Fitting a Helical Minibinder to Sm D2

A binder that lies against a beta sheet must cover exposed nonpolar side chains while accommodating the charges among them. The site considered here, on the metazoan small nuclear ribonucleoprotein Sm D2, poses this problem with a mixture of aromatic, aliphatic, acidic and basic residues. All structures and binding effects described below are predicted by computation, and none has been measured at the bench.

The target sequence is: MSLLNKPKSEMTPEELQKREEEEFNTGPLSVLTQSVKNNTQVLINCRNNKKLLGRVKAFDRHCNMVLENVKEMWTEVPKSGKGKKKSKPVNKDRYISKMFLCGDSVIVVLRNPLIAGK

The starting binder, of 72 residues, is: GPDSPAAAEIAQSLEEMLRLMADVADSPEEFEALYESMVRVMAARGNLSPEMRARLDELFRRLLRRVRERQQ

Folding the sequences together gives this model.
């Protein structure tokens, strides 16, 4: 009794498996599928104002994922309590060899930004 | 209602993810670290009831045995 996406009570086990395959290959998750298949990078915008550039090792239909060779990027505004009105943001990054990312944190997943451009 | 179906979907999703993590982990230690990260994130979001955590811990122990056996 799998109800992961919506009521599928009318489907046979074979139909459910085929639906899953179609969802992963043709639906909005296809970018993640391609990253796993081709070992290519994706750029992920997250709700915590961080961007992640990395390869998708595994994912599920809710965009929970394991990422590899991740460059985590964000900006910080230095402390402003010392009289600064407009501190310039500072770009920060760090590298993470593997990480779990909760799908709730994902705003958008984009193909390799160095190639896509647009 | 507010009952069960959403919680069951979340639990099944996390169990599925845990199996995928076991498949891709390079070592038992890496699998442990990934699991710790997942439970920490889910707990911080309030998405991890004690019952769900117990189910995940049980599945994790079984999968960890498989990961250890796979690594020589």
């Amino acid at each position: 009794m799998s109800l992961l996406n919506k009521p599928k009570s009318e489907m046979t086990p074979e139909e459910l498996q085929k639906r899953e395959e179609e969802e992963f290959n043709t639906g909005p998750l296809s970018v993640l599928t391609q990253s796993v298949k081709n070992n290519t990078q994706v750029l992920i915008n997250c709700r915590n104002n961080k961007k992640l550039l990395g390869r998708v090792k595994a994912f599920d239909r809710h965009c929970n994922m394991v990422l590899e060779n991740v460059k985590e990027m964000w900006t910080e505004v230095p402390k402003s309590g010392k009289g600064k009105k407009k501190s310039k943001p500072v770009n920060k990054d760090r590298y993470i060899s593997k990480m779990f990312l909760c799908g709730d944190s994902v705003i958008v997943v984009l193909r390799n930004p160095l190639i896509a451009g647009k | 209602g507010p009952d069960s179906p959403a919680a069951a979907e979340i639990a099944q999703s996390l169990e599925e993810m845990l199996r995928l993590m076991a498949d891709v982990a390079d070592s038992p230690e890496e699998f442990e670290a990934l699991y710790e990260s997942m439970v920490r994130v889910m707990a911080a979001r309030g998405n991890l009831s004690p019952e769900m955590r117990a189910r995940l811990d049980e599945l994790f122990r079984r999968l960890l045995r498989r990961v250890r056996e796979r690594q020589q």

Each mutant is made from the best design so far, called the template, and compared with it. A mutation is carried forward only when it gives a new template.

The mutant L34V alters a leucine in the binder's second helix that rests against target Val66, Lys98 and Met99. Relative to the template, it is predicted to be a far poorer binder. No reliable bound structure emerges. Valine is shorter and branches at the beta carbon, so it may both fall short of the sheet and suit the helix less well.

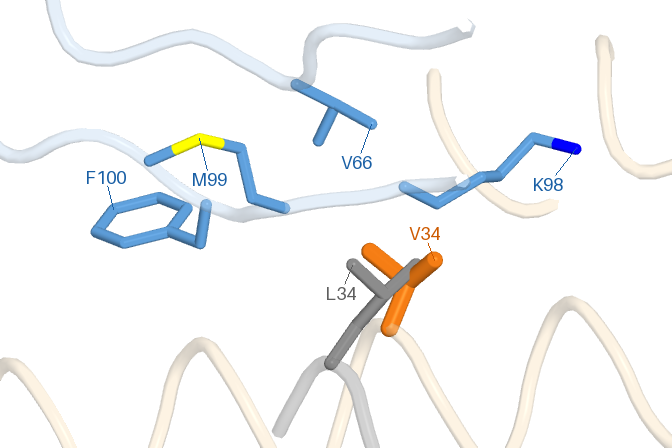
L34V is shown beside target Val66, Lys98, Met99 and Phe100, with the old side chain gray, the new one orange and target residues blue. The close-ups each come from a single predicted structure, whose polar contacts are dashed; the discussion ignores those that don't recur across predictions.

L34G removes the same side chain, which lies on target Val66, Lys98 and Met99, altogether. The modelled interaction is weaker than the template's, and its geometry is uncertain. Lost nonpolar contact and a more flexible helix are plausible causes, though neither explains why glycine costs less than valine.

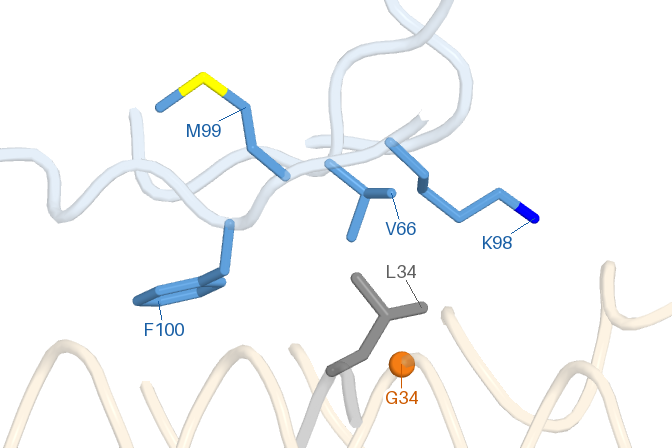
L34G is shown with target Val66, Lys98, Met99 and Phe100.

E30K reverses the charge of a second-helix glutamate that lies along target Lys98 and forms a salt bridge with it. Grafting it onto the template is expected to loosen the grip greatly. The mutant has no dependable docking position, probably because an attraction to Lys98 has become a repulsion.

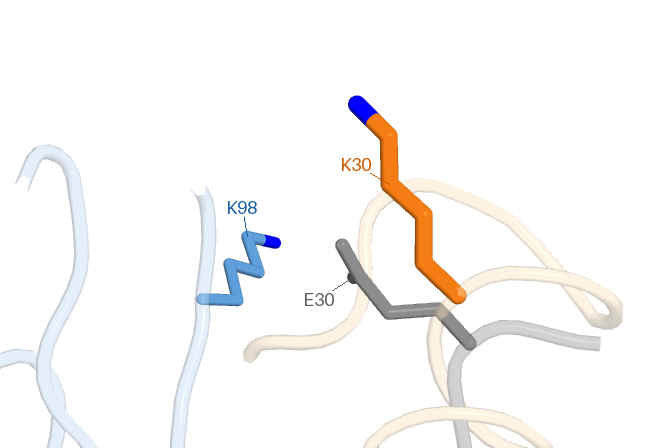
E30K is shown with target Lys98.

L20H changes a first-helix leucine that only grazes target Ala58, Phe59 and Asp60. The mutant is predicted to be a better binder, and it becomes the template. His20 settles against Ala58. A flat, partly polar ring may suit this margin of the site better than leucine does, although one small contact is an incomplete explanation.

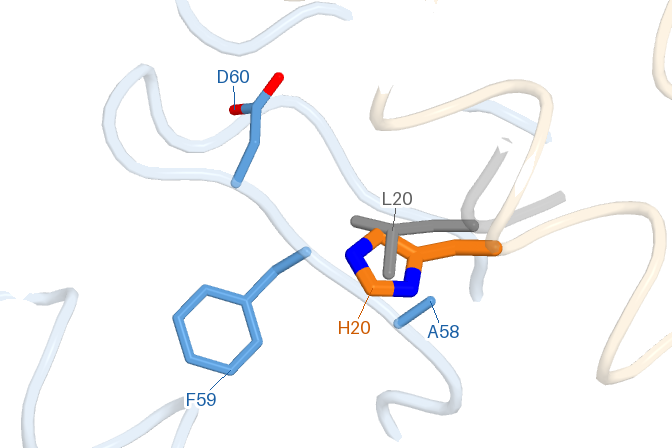
L20H is shown with target Ala58, Phe59 and Asp60.

L34I substitutes an isomer for the leucine that, in this template, touches target Lys98 and Met99. Carrying it, the binder forms a much weaker predicted interaction, with no trustworthy model of the complex. Since size and nonpolar character are preserved, the position of the branch appears to matter.

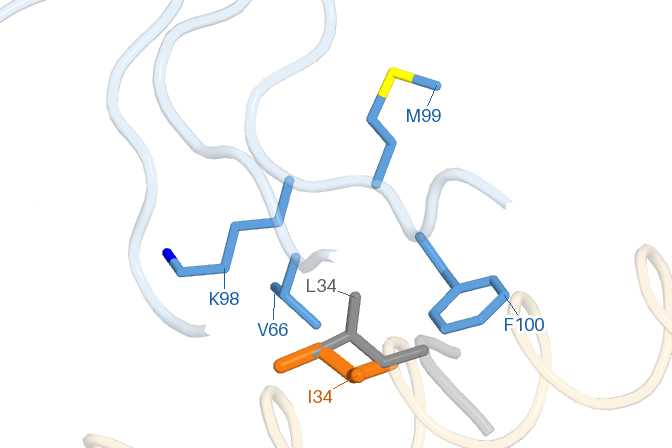
L34I is shown with target Val66, Lys98, Met99 and Phe100.

A25N places an amide in the loop between the first two helices, where alanine makes no lasting contact with the target. The computed grip loosens sharply, and the binder cannot be placed with confidence. No lost contact at this position accounts for the result. The larger side chain might disturb the turn that positions binder Asp26 beside target Lys98.

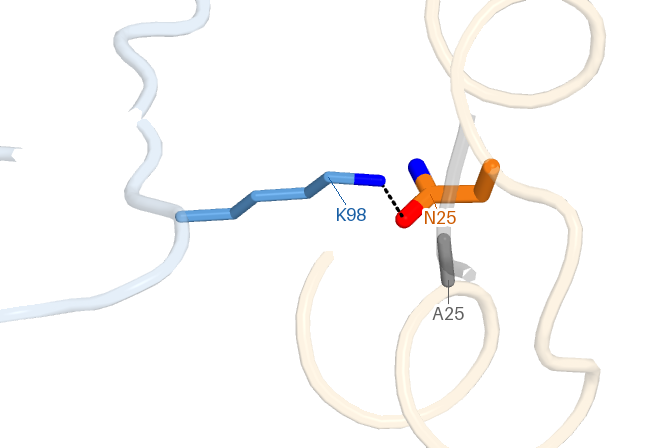
A25N is shown with target Lys98.

N47K changes an asparagine in the loop after the second helix that just brushes target Asp104. Relative to the template, the mutant is a better binder in the prediction, so Lys47 is retained alongside His20. The lysine forms a salt bridge with Asp104. Its length and positive charge probably turn a marginal contact into a useful one.

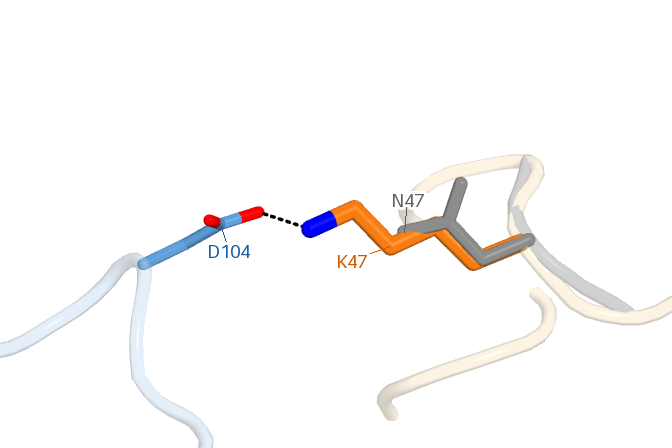
N47K is shown with target Asp104, the earlier binder superimposed on the new pose.

E30D shortens the glutamate that now hydrogen bonds to target Ser97 as well as lying along Lys98 and pairing with its charge. The predicted interaction is far weaker than the template's. Asp30 keeps the salt bridge but loses both the hydrogen bond and the packing. Elsewhere, binder Glu9 no longer rests on target Arg61, and binder Val24 loses a backbone hydrogen bond to Lys98. Position 30 thus seems to need reach as well as negative charge.

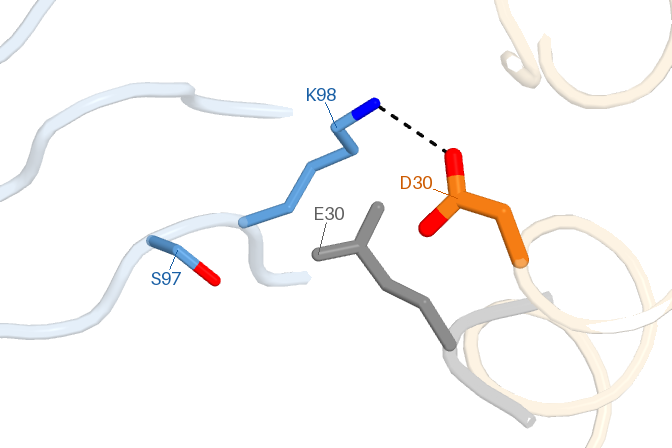
E30D is shown with target Ser97 and Lys98.

M21A trims a first-helix methionine that covers target Val66 and Phe100. Grafting it onto the template is predicted to weaken the hold severely, and no convincing complex is found. A methyl group presumably cannot fill the space over these two residues, leaving a gap in the nonpolar center.

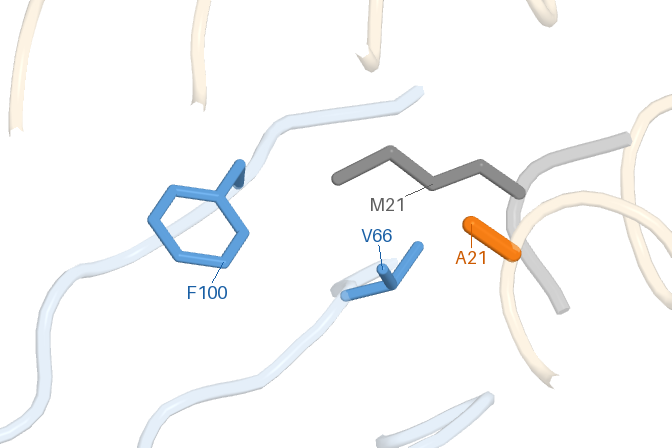
M21A is shown with target Val66 and Phe100.

L34Q puts a polar side chain in place of the leucine against target Lys98 and Met99. The computation makes this a much poorer binder, without a well-defined bound position. Glutamine has the length to reach the sheet, but its amide would probably give up water without gaining suitable hydrogen-bond partners.

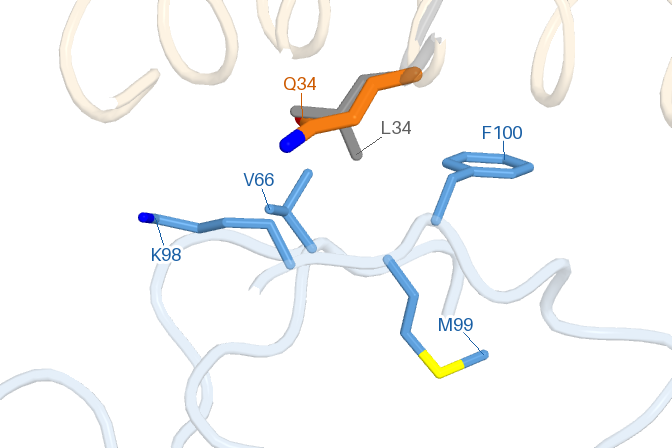
L34Q is shown with target Val66, Lys98, Met99 and Phe100, the mutant superimposed on the earlier pose.

M42F introduces a ring where a second-helix methionine touches target Phe100. The modelled interaction is stronger, and this mutant becomes the template. Phe42 contacts both Phe100 and Cys102. Other binder residues adjust: Leu34 reaches Phe100, Val24 trades packing on Lys98 for Val66, Met17 leaves Ala58, and Asp26 approaches the like charge of target Glu68. The broad, rigid ring likely covers the nonpolar patch more fully, and the resettling may also contribute.

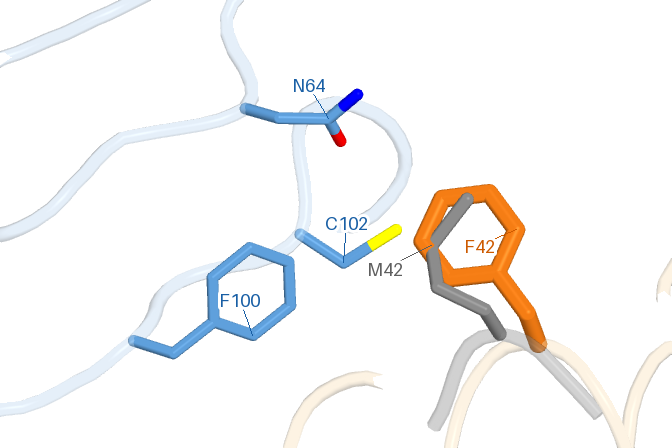
M42F is shown with target Asn64, Phe100 and Cys102.

R45W replaces a second-helix arginine that touches target Cys102, forms a salt bridge with Asp104 and hydrogen bonds to Ser105. The expected grip is much looser than the template's. Trp45 makes no persistent contact with the target. An uncharged, bulky indole apparently cannot stand in for a flexible cation at this polar end of the site.

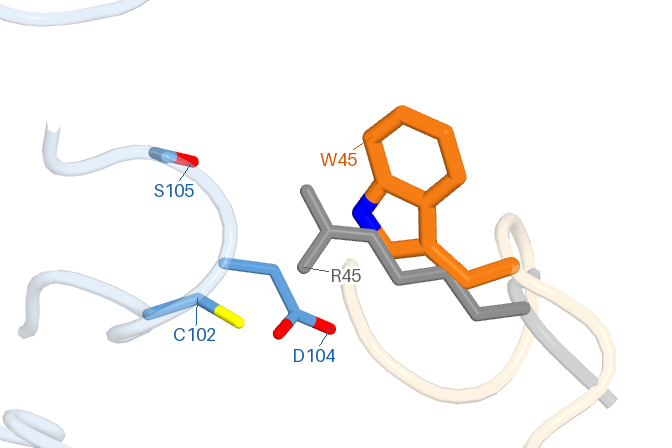
R45W is shown with target Cys102, Asp104 and Ser105.

E9D shortens a first-helix glutamate paired with target Arg61. The mutant is predicted to be about equivalent to the template and is not kept. Asp9 preserves the salt bridge and adds a hydrogen bond to target His62. Unlike position 30, this position seems to accept either acid, perhaps because its partner lies in an adaptable loop.

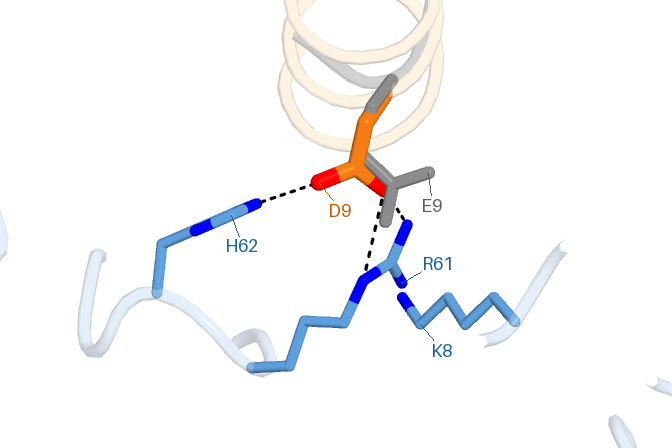
E9D is shown with target Lys8, Arg61 and His62.

V41Q lengthens a second-helix valine that rests on target Cys102 and makes it polar. The computed interaction roughly matches that of the template, which stays as it is. Gln41 still touches Cys102 and hydrogen bonds to the backbone of Phe100 and Cys102. Binder Arg45 gains packing on Asp104, while Val24 leaves Val66 and Asp26 moves away from Glu68. The new hydrogen bonds may only repay the cost of taking the amide out of water.

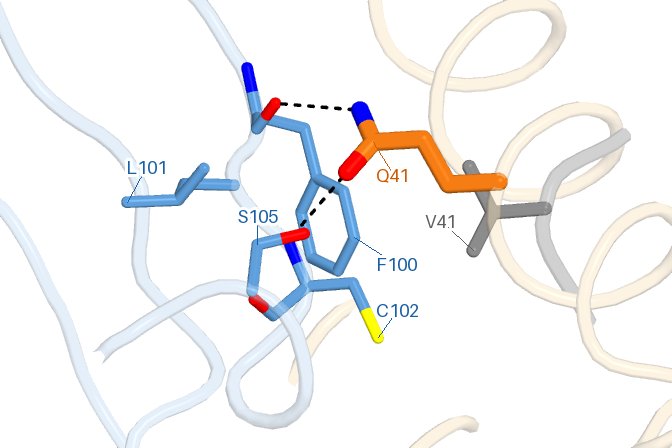
V41Q is shown with target Phe100, Leu101, Cys102 and Ser105.

L34G is now made in the template containing His20, Lys47 and Phe42, where the leucine contacts target Val66, Lys98, Met99 and Phe100. The predicted grip loosens drastically, and no credible docking remains. The penalty is larger than in the starting design, possibly because the leucine here also helps cover Phe100.

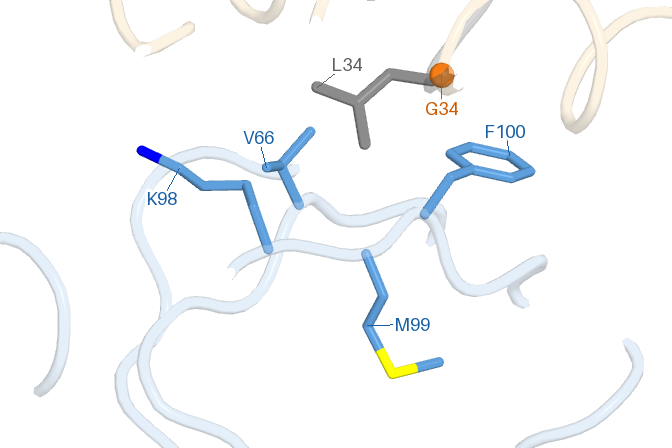
L34G is shown with target Val66, Lys98, Met99 and Phe100, the mutant superimposed on the earlier pose.

V41E puts an acid in place of the valine on target Cys102. In the model it gives an essentially equivalent binder, so valine stays. Glu41 lies against Phe100 and Cys102, and binder Arg45 again gains packing on Asp104. Tolerance of both an amide and an acid suggests a partly exposed position, where the carbon chain makes contact and the tip can stay solvated.

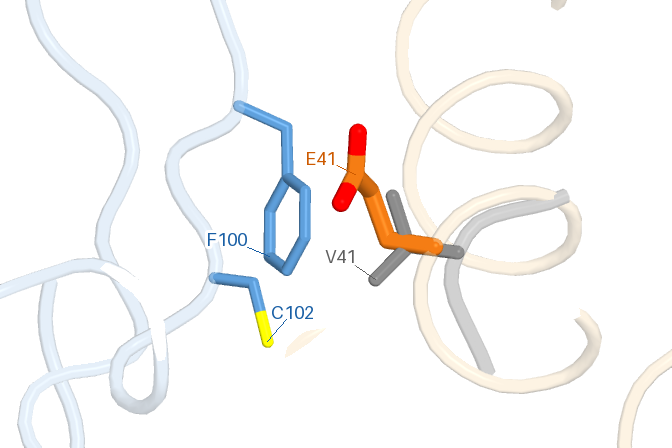
V41E is shown with target Phe100 and Cys102.

L34Y sets an aromatic ring where leucine meets target Val66, Lys98, Met99 and Phe100. The predicted interaction is far weaker than the template's, and the bound arrangement is unresolved. Tyrosine may be too large for the space. With smaller, isomeric and polar replacements also disfavored, the position appears to select leucine's particular shape.

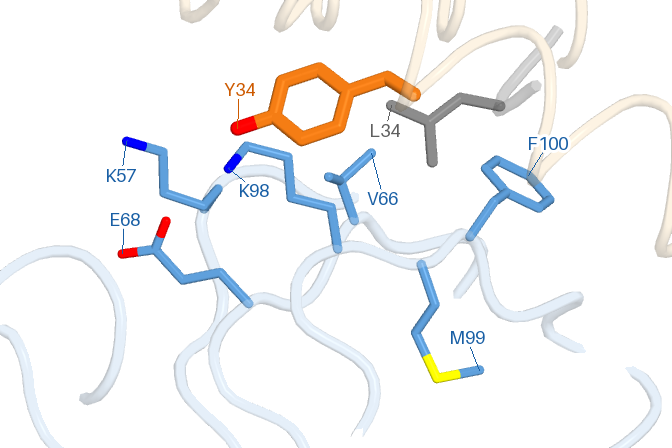
L34Y is shown with target Lys57, Val66, Glu68, Lys98, Met99 and Phe100.

The best design overall is L20H/M42F/N47K. It is predicted to bind far better than the starting design, and its interface is modelled with confidence.

Its sequence is: GPDSPAAAEIAQSLEEMLRHMADVADSPEEFEALYESMVRVFAARGKLSPEMRARLDELFRRLLRRVRERQQ

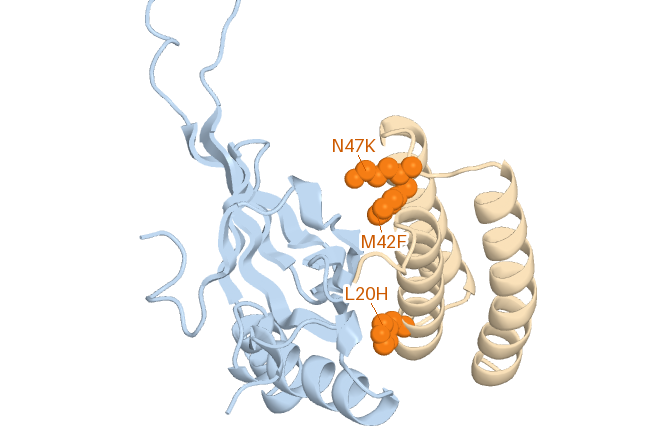
The final complex is shown with the target pale blue, the binder pale orange and the side chains that differ from the start as orange spheres.

The predictions favor a closely fitted nonpolar center over target Val66, Met99, Phe100 and Cys102. The binder supplies it with leucine at 34, a long nonpolar side chain such as methionine at 21, and phenylalanine at 42. Met17, Val24 and Met38 also contribute contacts, though their alternatives are untested. At the margin, histidine is preferred to leucine at binder position 20, against target Ala58.

Around this center, the models favor complementary charges of sufficient reach: binder Glu30 for target Lys98, and binder Arg45 and Lys47 for target Asp104. Binder position 9 accepts either acid opposite target Arg61, and position 41 accepts valine, glutamine or glutamate. The changes predicted to be best avoided are replacing Leu34, trimming Met21, shortening Glu30 or reversing its charge, exchanging Arg45 for a bulky aromatic, and putting asparagine in place of the loop's Ala25.